The target was the UPF0260 protein HYN46_01065, possibly a single domain of it. Its binding site combined a short strand with neighbouring loops and helices, presenting hydrophobic patches among acidic side chains. The binder was a 120-residue nanobody.

Target sequence: MSEPRLEPSPKPSITPPVLRERFWQHYTLTELTADEWEALCDGCGLCCLVKLEDEDTGEVVYTKAACQLLDTKTARCTDYPNRQSKVPDCLQLTPERVPQLNWLPPSCAYRRLDEGKALPKWHPLITGNANSVRQARKSAAGRCISETLIDPEDIEEYVIRWVR

Starting nanobody: QLQLQESGPGLVKPSETLSLTCTVSGGPVLDPSYFWSWIRQPPGKGLEWIGHIFYEGGTNYNPSLKNRVTISVDTSKNQFSLKLSSVTAADTAVYYCARSISRGFDFDSRGQGTLVTVSS

Structure prediction before any mutation:
Amino acid sequence: MSEPRLEPSPKPSITPPVLRERFWQHYTLTELTADEWEALCDGCGLCCLVKLEDEDTGEVVYTKAACQLLDTKTARCTDYPNRQSKVPDCLQLTPERVPQLNWLPPSCAYRRLDEGKALPKWHPLITGNANSVRQARKSAAGRCISETLIDPEDIEEYVIRWVR
Amino acid sequence: QLQLQESGPGLVKPSETLSLTCTVSGGPVLDPSYFWSWIRQPPGKGLEWIGHIFYEGGTNYNPSLKNRVTISVDTSKNQFSLKLSSVTAADTAVYYCARSISRGFDFDSRGQGTLVTVSS
């Protein structure tokens, strides 16, 4: 099964990303280039899952209900450039916002770097293998279903506990 | 402890503007973690998202409401408000205000709701 591409496929005119060596060890989030910022994301898709917040404690739990734009097999956004116009509560992460958010998963590279922690050993920047996130069972790929298939009144039945 | 309370007239005449206010206590309305939303439930139907406002004053509205919606915030009173113009009987519903995180579920933290009837 093939999916439509967001952009024409052949003859890309863009330069490959330029990433400084081990940038995640040498620079703060505010010092990263746009290419480095995008490369830091492990592609886990967890931030695209519907979340529930306990109003008394502030605790956030995840559900397996995935954003309508998320490809549930790959955990990739099918329309990344236009996501915020189609999904209004899709929040773009910035170095200024990351410290203020209470809902990033503990495994998120942005959260870890903000907290002064190393990338996990399974991170693609460490392993050189984009599948290492899935192999470590830290990805939503193959473990979620589209929110369009779920009655919103039933959302609590879809809570998952493996996002850590 | 977060509390959200809707207030406003329960009866609005057709073609007029429905105006509701949500008073927030237990936390500031000016908080970058949260979206502040209005939702409604027409009699016998499911919940319908109306729109939200977030930290820097940005808004998003349900396109099915055709630019009839305005959501605004008053930080000095810790409130946010809904105006829905040119109402018809189809706008009769229970209206709720709510707080949510990104990709959060809108009625995790919502008020008790207020019935607004559009009737001549």
């Amino acid at each position: 099964m093939s999916e439509p591409r967001l952009e024409p496929s052949p003859k890309p005119s863009i330069t490959p990303p330029v990433l400084r060596e081990r940038f995640w060890q040498h620079y703060t989030l505010t010092e990263l280039t746009a290419d480095e910022w995008e490369a830091l994301c492990d592609g886990c898709g967890l931030c695209c899952l519907v979340k529930l917040e306990d109003e008394d404690t502030g605790e956030v739990v995840y559900t397996k209900a995935a954003c309508q734009l998320l490809d549930t097999k790959t955990a990739r956004c099918t329309d990344y450039p236009n996501r915020q116009s189609k999904v209004p509560d899709c929040l773009q992460l910035t170095p200024e916002r990351v410290p203020q958010l209470n809902w990033l998963p503990p495994s998120c590279a942005y959260r870890r770097l903000d907290e002064g922690k190393a990338l996990p050993k399974w991170h693609p920047l460490i392993t050189g293998n984009a599948n290492s996130v899935r192999q470590a069972r830290k990805s939503a790929a193959g473990r979620c279903i589209s929110e369009t298939l779920i009655d919103p009144e039933d959302i609590e039945e879809y809570v998952i506990r493996w996002v850590r | 402890q977060l509390q959200l309370q809707e207030s406003g007239p329960g009866l609005v005449k057709p073609s007029e503007t429905l105006s509701l206010t949500c008073t927030v206590s237990g936390g500031p309305v000016l908080d970058p973690s949260y979206f502040w939303s209005w939702i409604r439930q027409p009699p016998g139907k499911g919940l319908e998202w109306i729109g939200h406002i977030f930290y820097e004053g940005g808004t998003n509205y349900n396109p099915s409401l055709k630019n009839r919606v305005t959501i605004s915030v008053d930080t000095s009173k810790n409130q946010f408000s809904l105006k829905l113009s040119s109402v018809t009987a189809a706008d009769t519903a229970v209206y709720y205000c709510a707080r949510s995180i990104s990709r959060g579920f809108d009625f995790d933290s919502r008020g008790q709701g207020t019935l607004v009837t559009v009737s001549s």

All structures and outcomes here were computed, and none has been checked by experiment. Numbering is sequential along each chain and follows no antibody scheme.

Initially, the binder's CDR3 lay along target Lys51 and reached Asp89 and Trp103. CDR1 met target Glu53, Leu91 and Gln100, while CDR2 covered target Pro88. Below, residues belong to the binder unless assigned to the target.

## Variant 1

In p.His52Trp + p.Ile101Gln, the outgoing histidine had touched target Pro88 and Asp89, and the isoleucine target Lys51, Val60 and Trp103. The variant ranked far worse than the start, with no reliable binding pose. Extra bulk at 52 or a polar group on a hydrophobic patch may have been responsible.

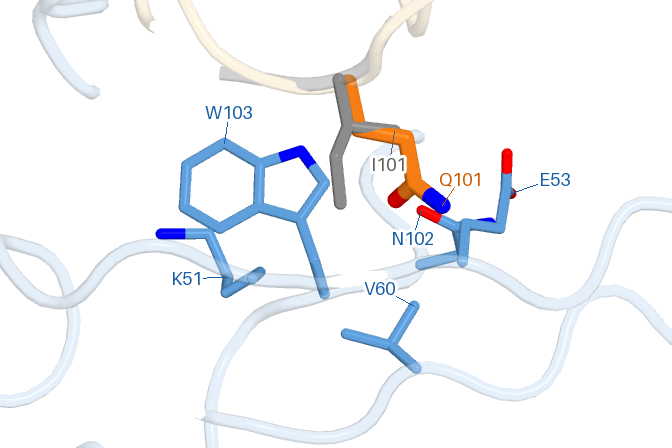
Binder p.Ile101Gln on the earlier pose near target Val60 and Trp103, with the old side chain gray, the new orange and target residues blue. The close-ups each come from a single predicted structure, whose polar contacts are dashed; the discussion ignores those that don't recur across predictions.

## Variant 2

Next came p.Ser33Gln + p.Tyr34Arg + p.Ser102Asp. Ser33 had hydrogen-bonded to target Gln100, Tyr34 to target Glu53, and Ser102 to target Lys51, Asp89 and Leu91. This combination ranked far worse and could not be placed confidently. Repulsion between Asp102 and target Asp89 was one possible cause.

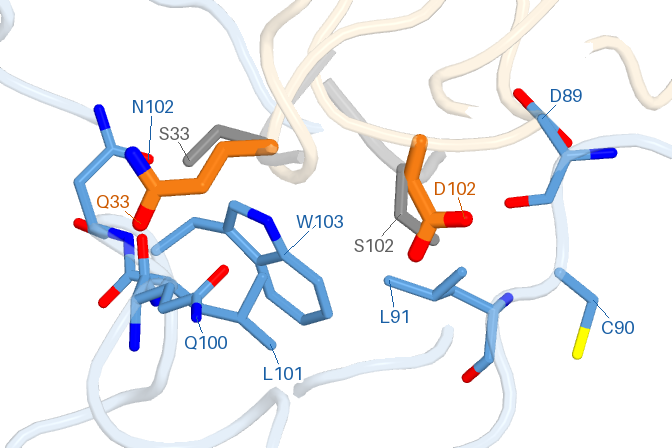
Binder p.Ser102Asp + p.Ser33Gln on the earlier pose near target Asp89, Leu91 and Gln100.

## Variant 3

The mutations p.Gly58Pro + p.Ser102Pro + p.Phe105Tyr replaced a glycine without lasting contacts, the hydrogen-bonding Ser102, and a ring resting against target Val50, Leu52, Pro152 and Ile155. The result ranked better and became the best design so far.

Pro102 lay against target Leu91 and Trp103, and Tyr105 kept most of the ring's packing. Several hydrogen bonds disappeared, so contacts did not explain the gain. The prolines may have stiffened their loops.

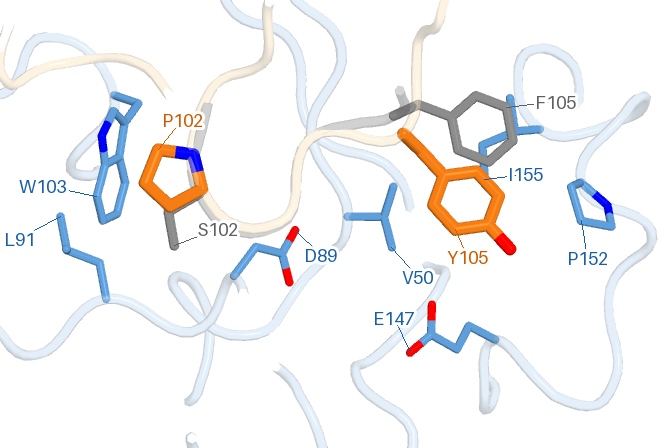
Binder p.Phe105Tyr + p.Ser102Pro with target Val50, Leu91, Trp103 and Pro152.

## Variant 4

Before p.Ile101Leu + p.Tyr105Leu, Ile101 touched target Lys51, Glu53, Val60 and Trp103, and Tyr105 touched target Val50, Pro152 and Ile155. The ranking was essentially unchanged, and the pair was not kept. Leu101 retained target Val60 and Trp103, Leu105 exchanged target Pro152 for Leu52, and Ser33 gained a hydrogen bond to target Asn102. These shifts may have balanced out.

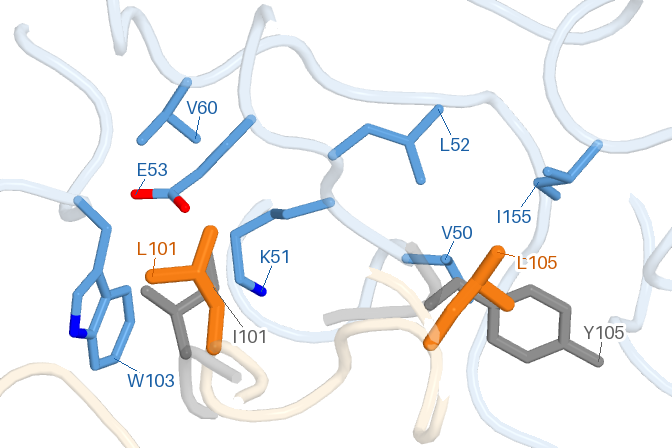
Binder p.Ile101Leu + p.Tyr105Leu with target Val50, Leu52, Val60 and Trp103.

## Variant 5

With p.Tyr34Lys + p.Phe35His + p.Tyr105Leu, three rings changed that had met target Glu53, Asp89 and the Val50 patch, respectively. It ranked far worse, leaving no dependable pose. Since Leu105 had been tolerated in variant 4, the CDR1 mutations were the likelier cause.

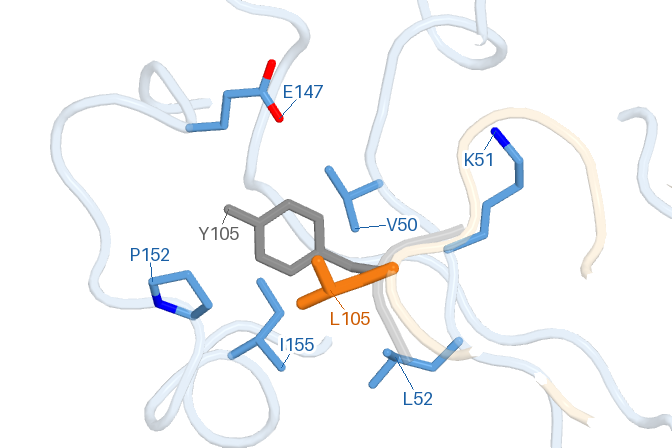
Binder p.Tyr105Leu with target Val50, Pro152 and Ile155.

## Variant 6

The pair p.Asn60Tyr + p.Ser109His altered an asparagine against target Pro88 and a serine that grazed target Glu55. This variant ranked worse. Tyr60 still met target Pro88 and His109 reached target Glu53 and Glu55, but framework Trp49 lost target Pro88. The larger tyrosine may have crowded it away.

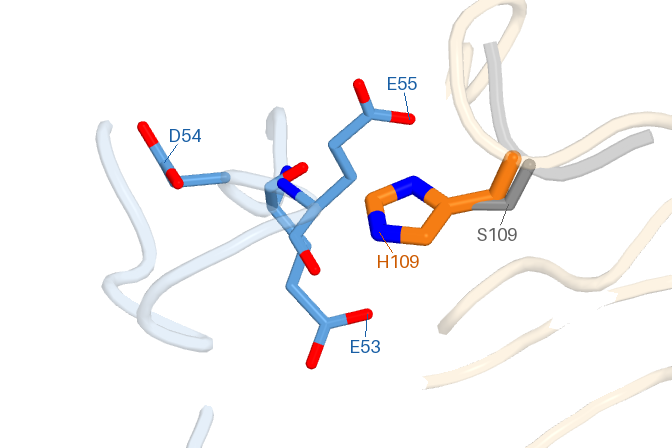
Binder p.Ser109His with target Glu53, Asp54 and Glu55.

## Variant 7

In p.Phe54Ile + p.Ile101Leu, Phe54 had rested on target Leu91, and Ile101 on the patch around target Val60. The variant ranked better, and both mutations were carried forward.

Ile54 kept target Leu91, while Leu101 narrowed its contacts to target Val60 and Trp103. Ser33 gained hydrogen bonds to target Asn102 and Trp103, suggesting that the repacking let CDR1 settle more closely. Neither mutation was tested alone.

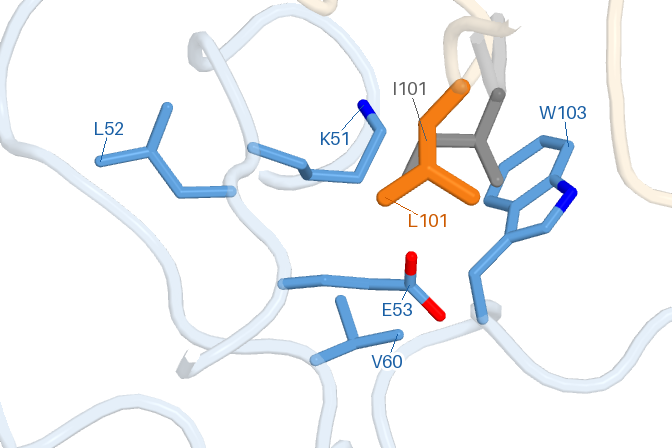
Binder p.Ile101Leu with target Lys51, Val60 and Trp103.

## Variant 8

The set p.Ser33Pro + p.Phe35Glu + p.Arg103Ser changed that serine, a ring against target Asp89 and Leu91, and a CDR3 arginine. Arg103 had formed salt bridges with target Asp89 and Glu147 and backbone hydrogen bonds with target Lys51 and Asp89. The design ranked far worse, and its placement was uncertain. Removing a positive charge while adding a negative one probably suited this acidic region poorly.

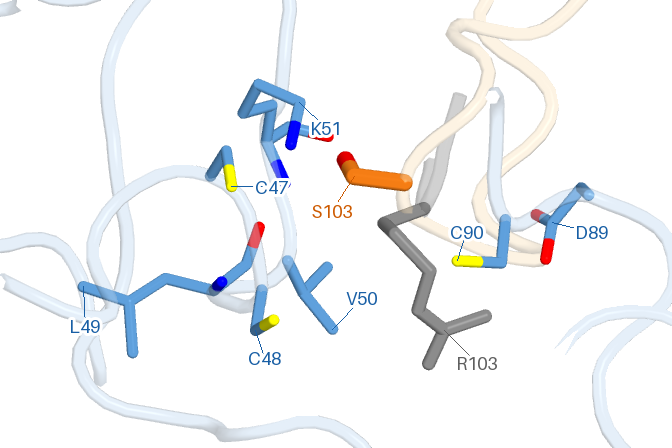
Binder p.Arg103Ser on the earlier pose near target Lys51 and Asp89.

## Variant 9

Two of those positions changed again in p.Ser33Leu + p.Arg103Tyr: the serine bonded to target Asn102 and Trp103, and the arginine bridging target Asp89 and Glu147. This too ranked far worse, without a credible pose. Leucine lacks a hydrogen-bonding side chain and tyrosine lacks a positive charge, and either loss could have mattered.

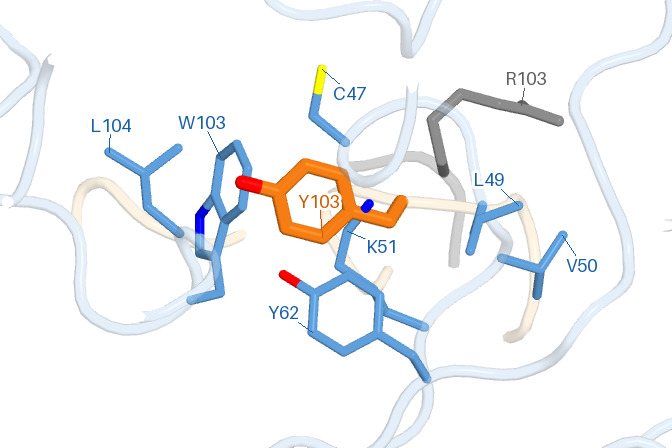
Binder p.Arg103Tyr on the earlier pose near target Val50, Lys51 and Tyr62.

## Variant 10

For p.Ser33Asn + p.Phe107Leu, the same serine beside target Asn102 was changed along with a phenylalanine that had no consistent contact. Ranking better, this became the best design so far.

Asn33 hydrogen-bonded to the backbone of target Gln100 and Asn102 and nestled against target Leu101 and Trp103. Leu107 made no lasting contact, and hydrogen bonds to target Arg97 and Pro88 were lost elsewhere. The amide's fit to the exposed backbone was a plausible reason for the gain, although Leu107 may have acted indirectly.

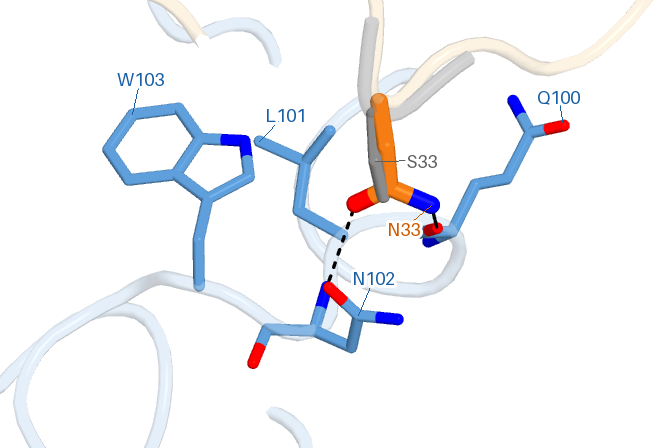
Binder p.Ser33Asn with target Gln100, Leu101, Asn102 and Trp103.

## Variant 11

Ahead of p.Thr59Pro + p.Tyr105Leu, Thr59 had no regular partner, while Tyr105 covered the target's Val50 patch and now hydrogen-bonded to target Glu147. The variant ranked about level and was set aside. Pro59 gained no steady partner, and Leu105 touched target Leu52 and Ile155. Alternative hydrophobic packing may have compensated for the lost ring.

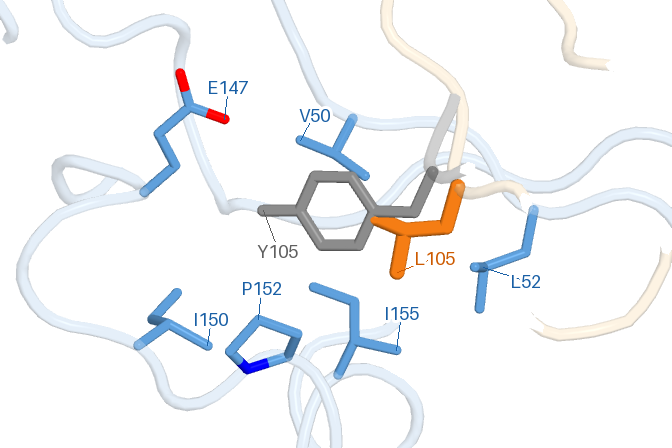
Binder p.Tyr105Leu with target Leu52, Glu147 and Ile155.

## Variant 12

The pair p.Pro102Ser + p.Tyr105Val replaced the proline against target Leu91 and Trp103 and the tyrosine spanning target Val50, Glu147, Pro152 and Ile155. It ranked worse. Ser102 recovered its original hydrogen bonds, and Val105 bonded through its backbone to target Lys51, but packed only against target Leu52 and Ile155. Lost packing or rigidity may have outweighed the added bonds.

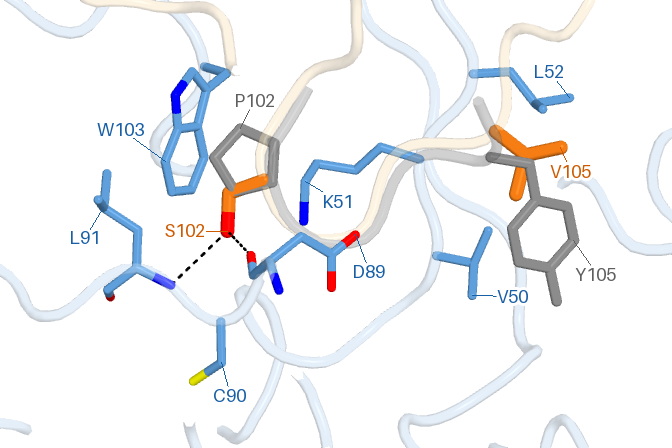
Binder p.Tyr105Val + p.Pro102Ser with target Lys51, Leu52, Asp89 and Leu91.

## Variant 13

In p.Phe35Tyr + p.Pro102Ser, both outgoing residues had touched target Leu91, with Phe35 also meeting target Asp89. The result ranked far worse. Tyr35 hydrogen-bonded to the backbone of target Asp89, but neither new residue reached target Leu91. Leu101 also lost target Trp103, and Asp108 approached the like-charged target Glu55. Accommodating the hydroxyl groups may have disturbed the hydrophobic packing.

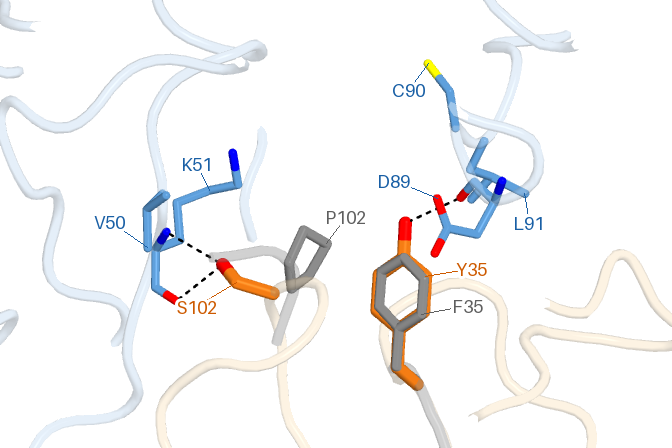
Binder p.Pro102Ser + p.Phe35Tyr near target Lys51, Asp89 and Leu91, with the old binder overlaid on the new pose.

## Variant 14

The mutations p.Asn60Trp + p.Arg103Tyr replaced a neighbour of target Pro88 and the arginine paired with target Asp89 and Glu147. Together they ranked far worse, and the pose shifted. Trp60 only brushed target Gln84 and Pro88. Tyr103 fitted against target Cys48, Cys67, Val87 and Asp89, but the salt bridges were gone, which probably contributed.

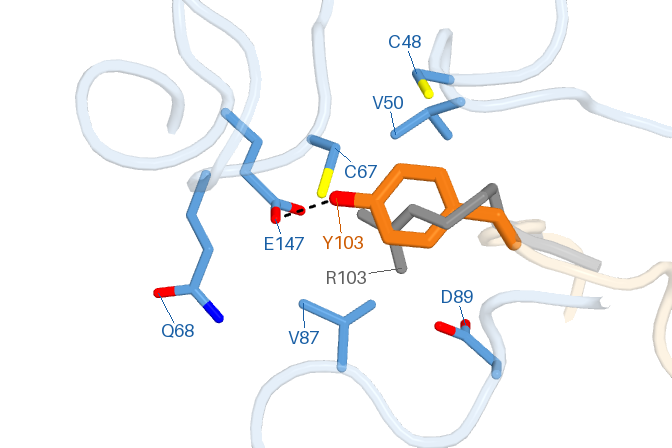
Binder p.Arg103Tyr with target Cys67, Val87, Asp89 and Glu147.

## Variant 15

With p.Tyr34Arg + p.Phe35Arg, arginines replaced one ring at target Glu53 and another at target Asp89 and Leu91. The variant ranked far worse. Salt bridges formed to target Glu53 and Asp89, but Trp49 and His52 lost their packing against target Pro88, and positions 35 and 54 lost target Leu91. Charge pairing apparently could not replace that close fit.

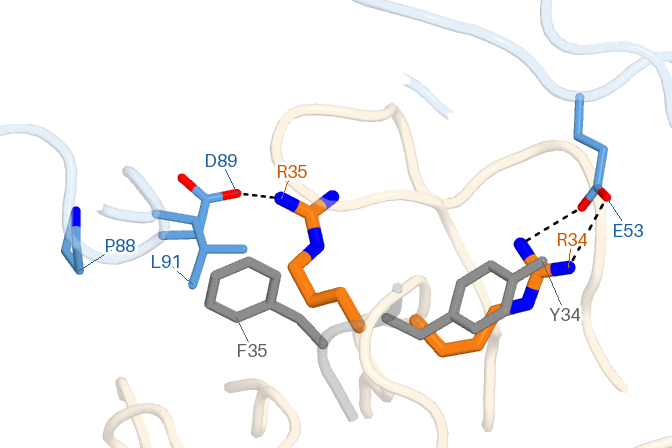
Binder p.Phe35Arg + p.Tyr34Arg with target Glu53, Pro88, Asp89 and Leu91.

## The resulting design

Variant 10 was the overall best, carrying p.Ser33Asn + p.Phe54Ile + p.Gly58Pro + p.Ile101Leu + p.Ser102Pro + p.Phe105Tyr + p.Phe107Leu. It ranked far better than the start, with moderate confidence in its predicted interface.

Final sequence: QLQLQESGPGLVKPSETLSLTCTVSGGPVLDPNYFWSWIRQPPGKGLEWIGHIIYEGPTNYNPSLKNRVTISVDTSKNQFSLKLSSVTAADTAVYYCARSLPRGYDLDSRGQGTLVTVSS

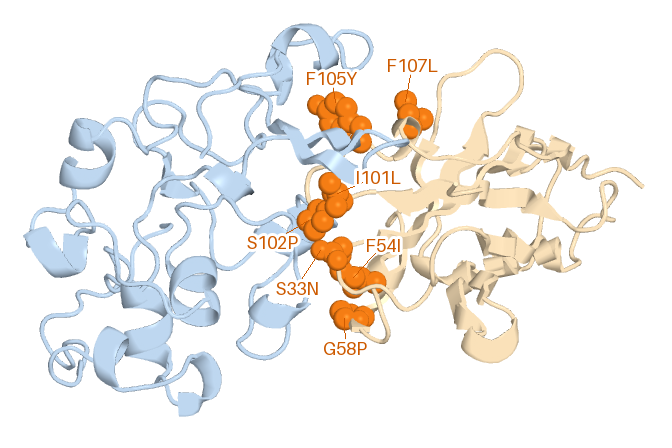
The final complex, with the target pale blue, the binder pale orange and side chains differing from the start as orange spheres.

Because mutations always came in groups, preferences at single positions remained inferences. In CDR3, the predictions favored Arg103 between target Asp89 and Glu147, flanked by hydrophobic packing: Leu101 on target Val60 and Trp103, Pro102 on target Leu91 and Trp103, and tyrosine or leucine at 105 near target Ile155.

In CDR1, they favored a compact polar Asn33 against the target backbone, Tyr34 at target Glu53, and Phe35 sharing target Leu91 with CDR2's Ile54. Trp49, His52 and Asn60 completed the interface around target Pro88.

The predictions disfavored every combination that replaced Tyr34, Phe35 or Arg103, enlarged positions 52 or 60, or introduced a polar side chain at 101 or 102. New hydrogen bonds and salt bridges did not rescue variants that gave up packing around target Pro88 and Leu91.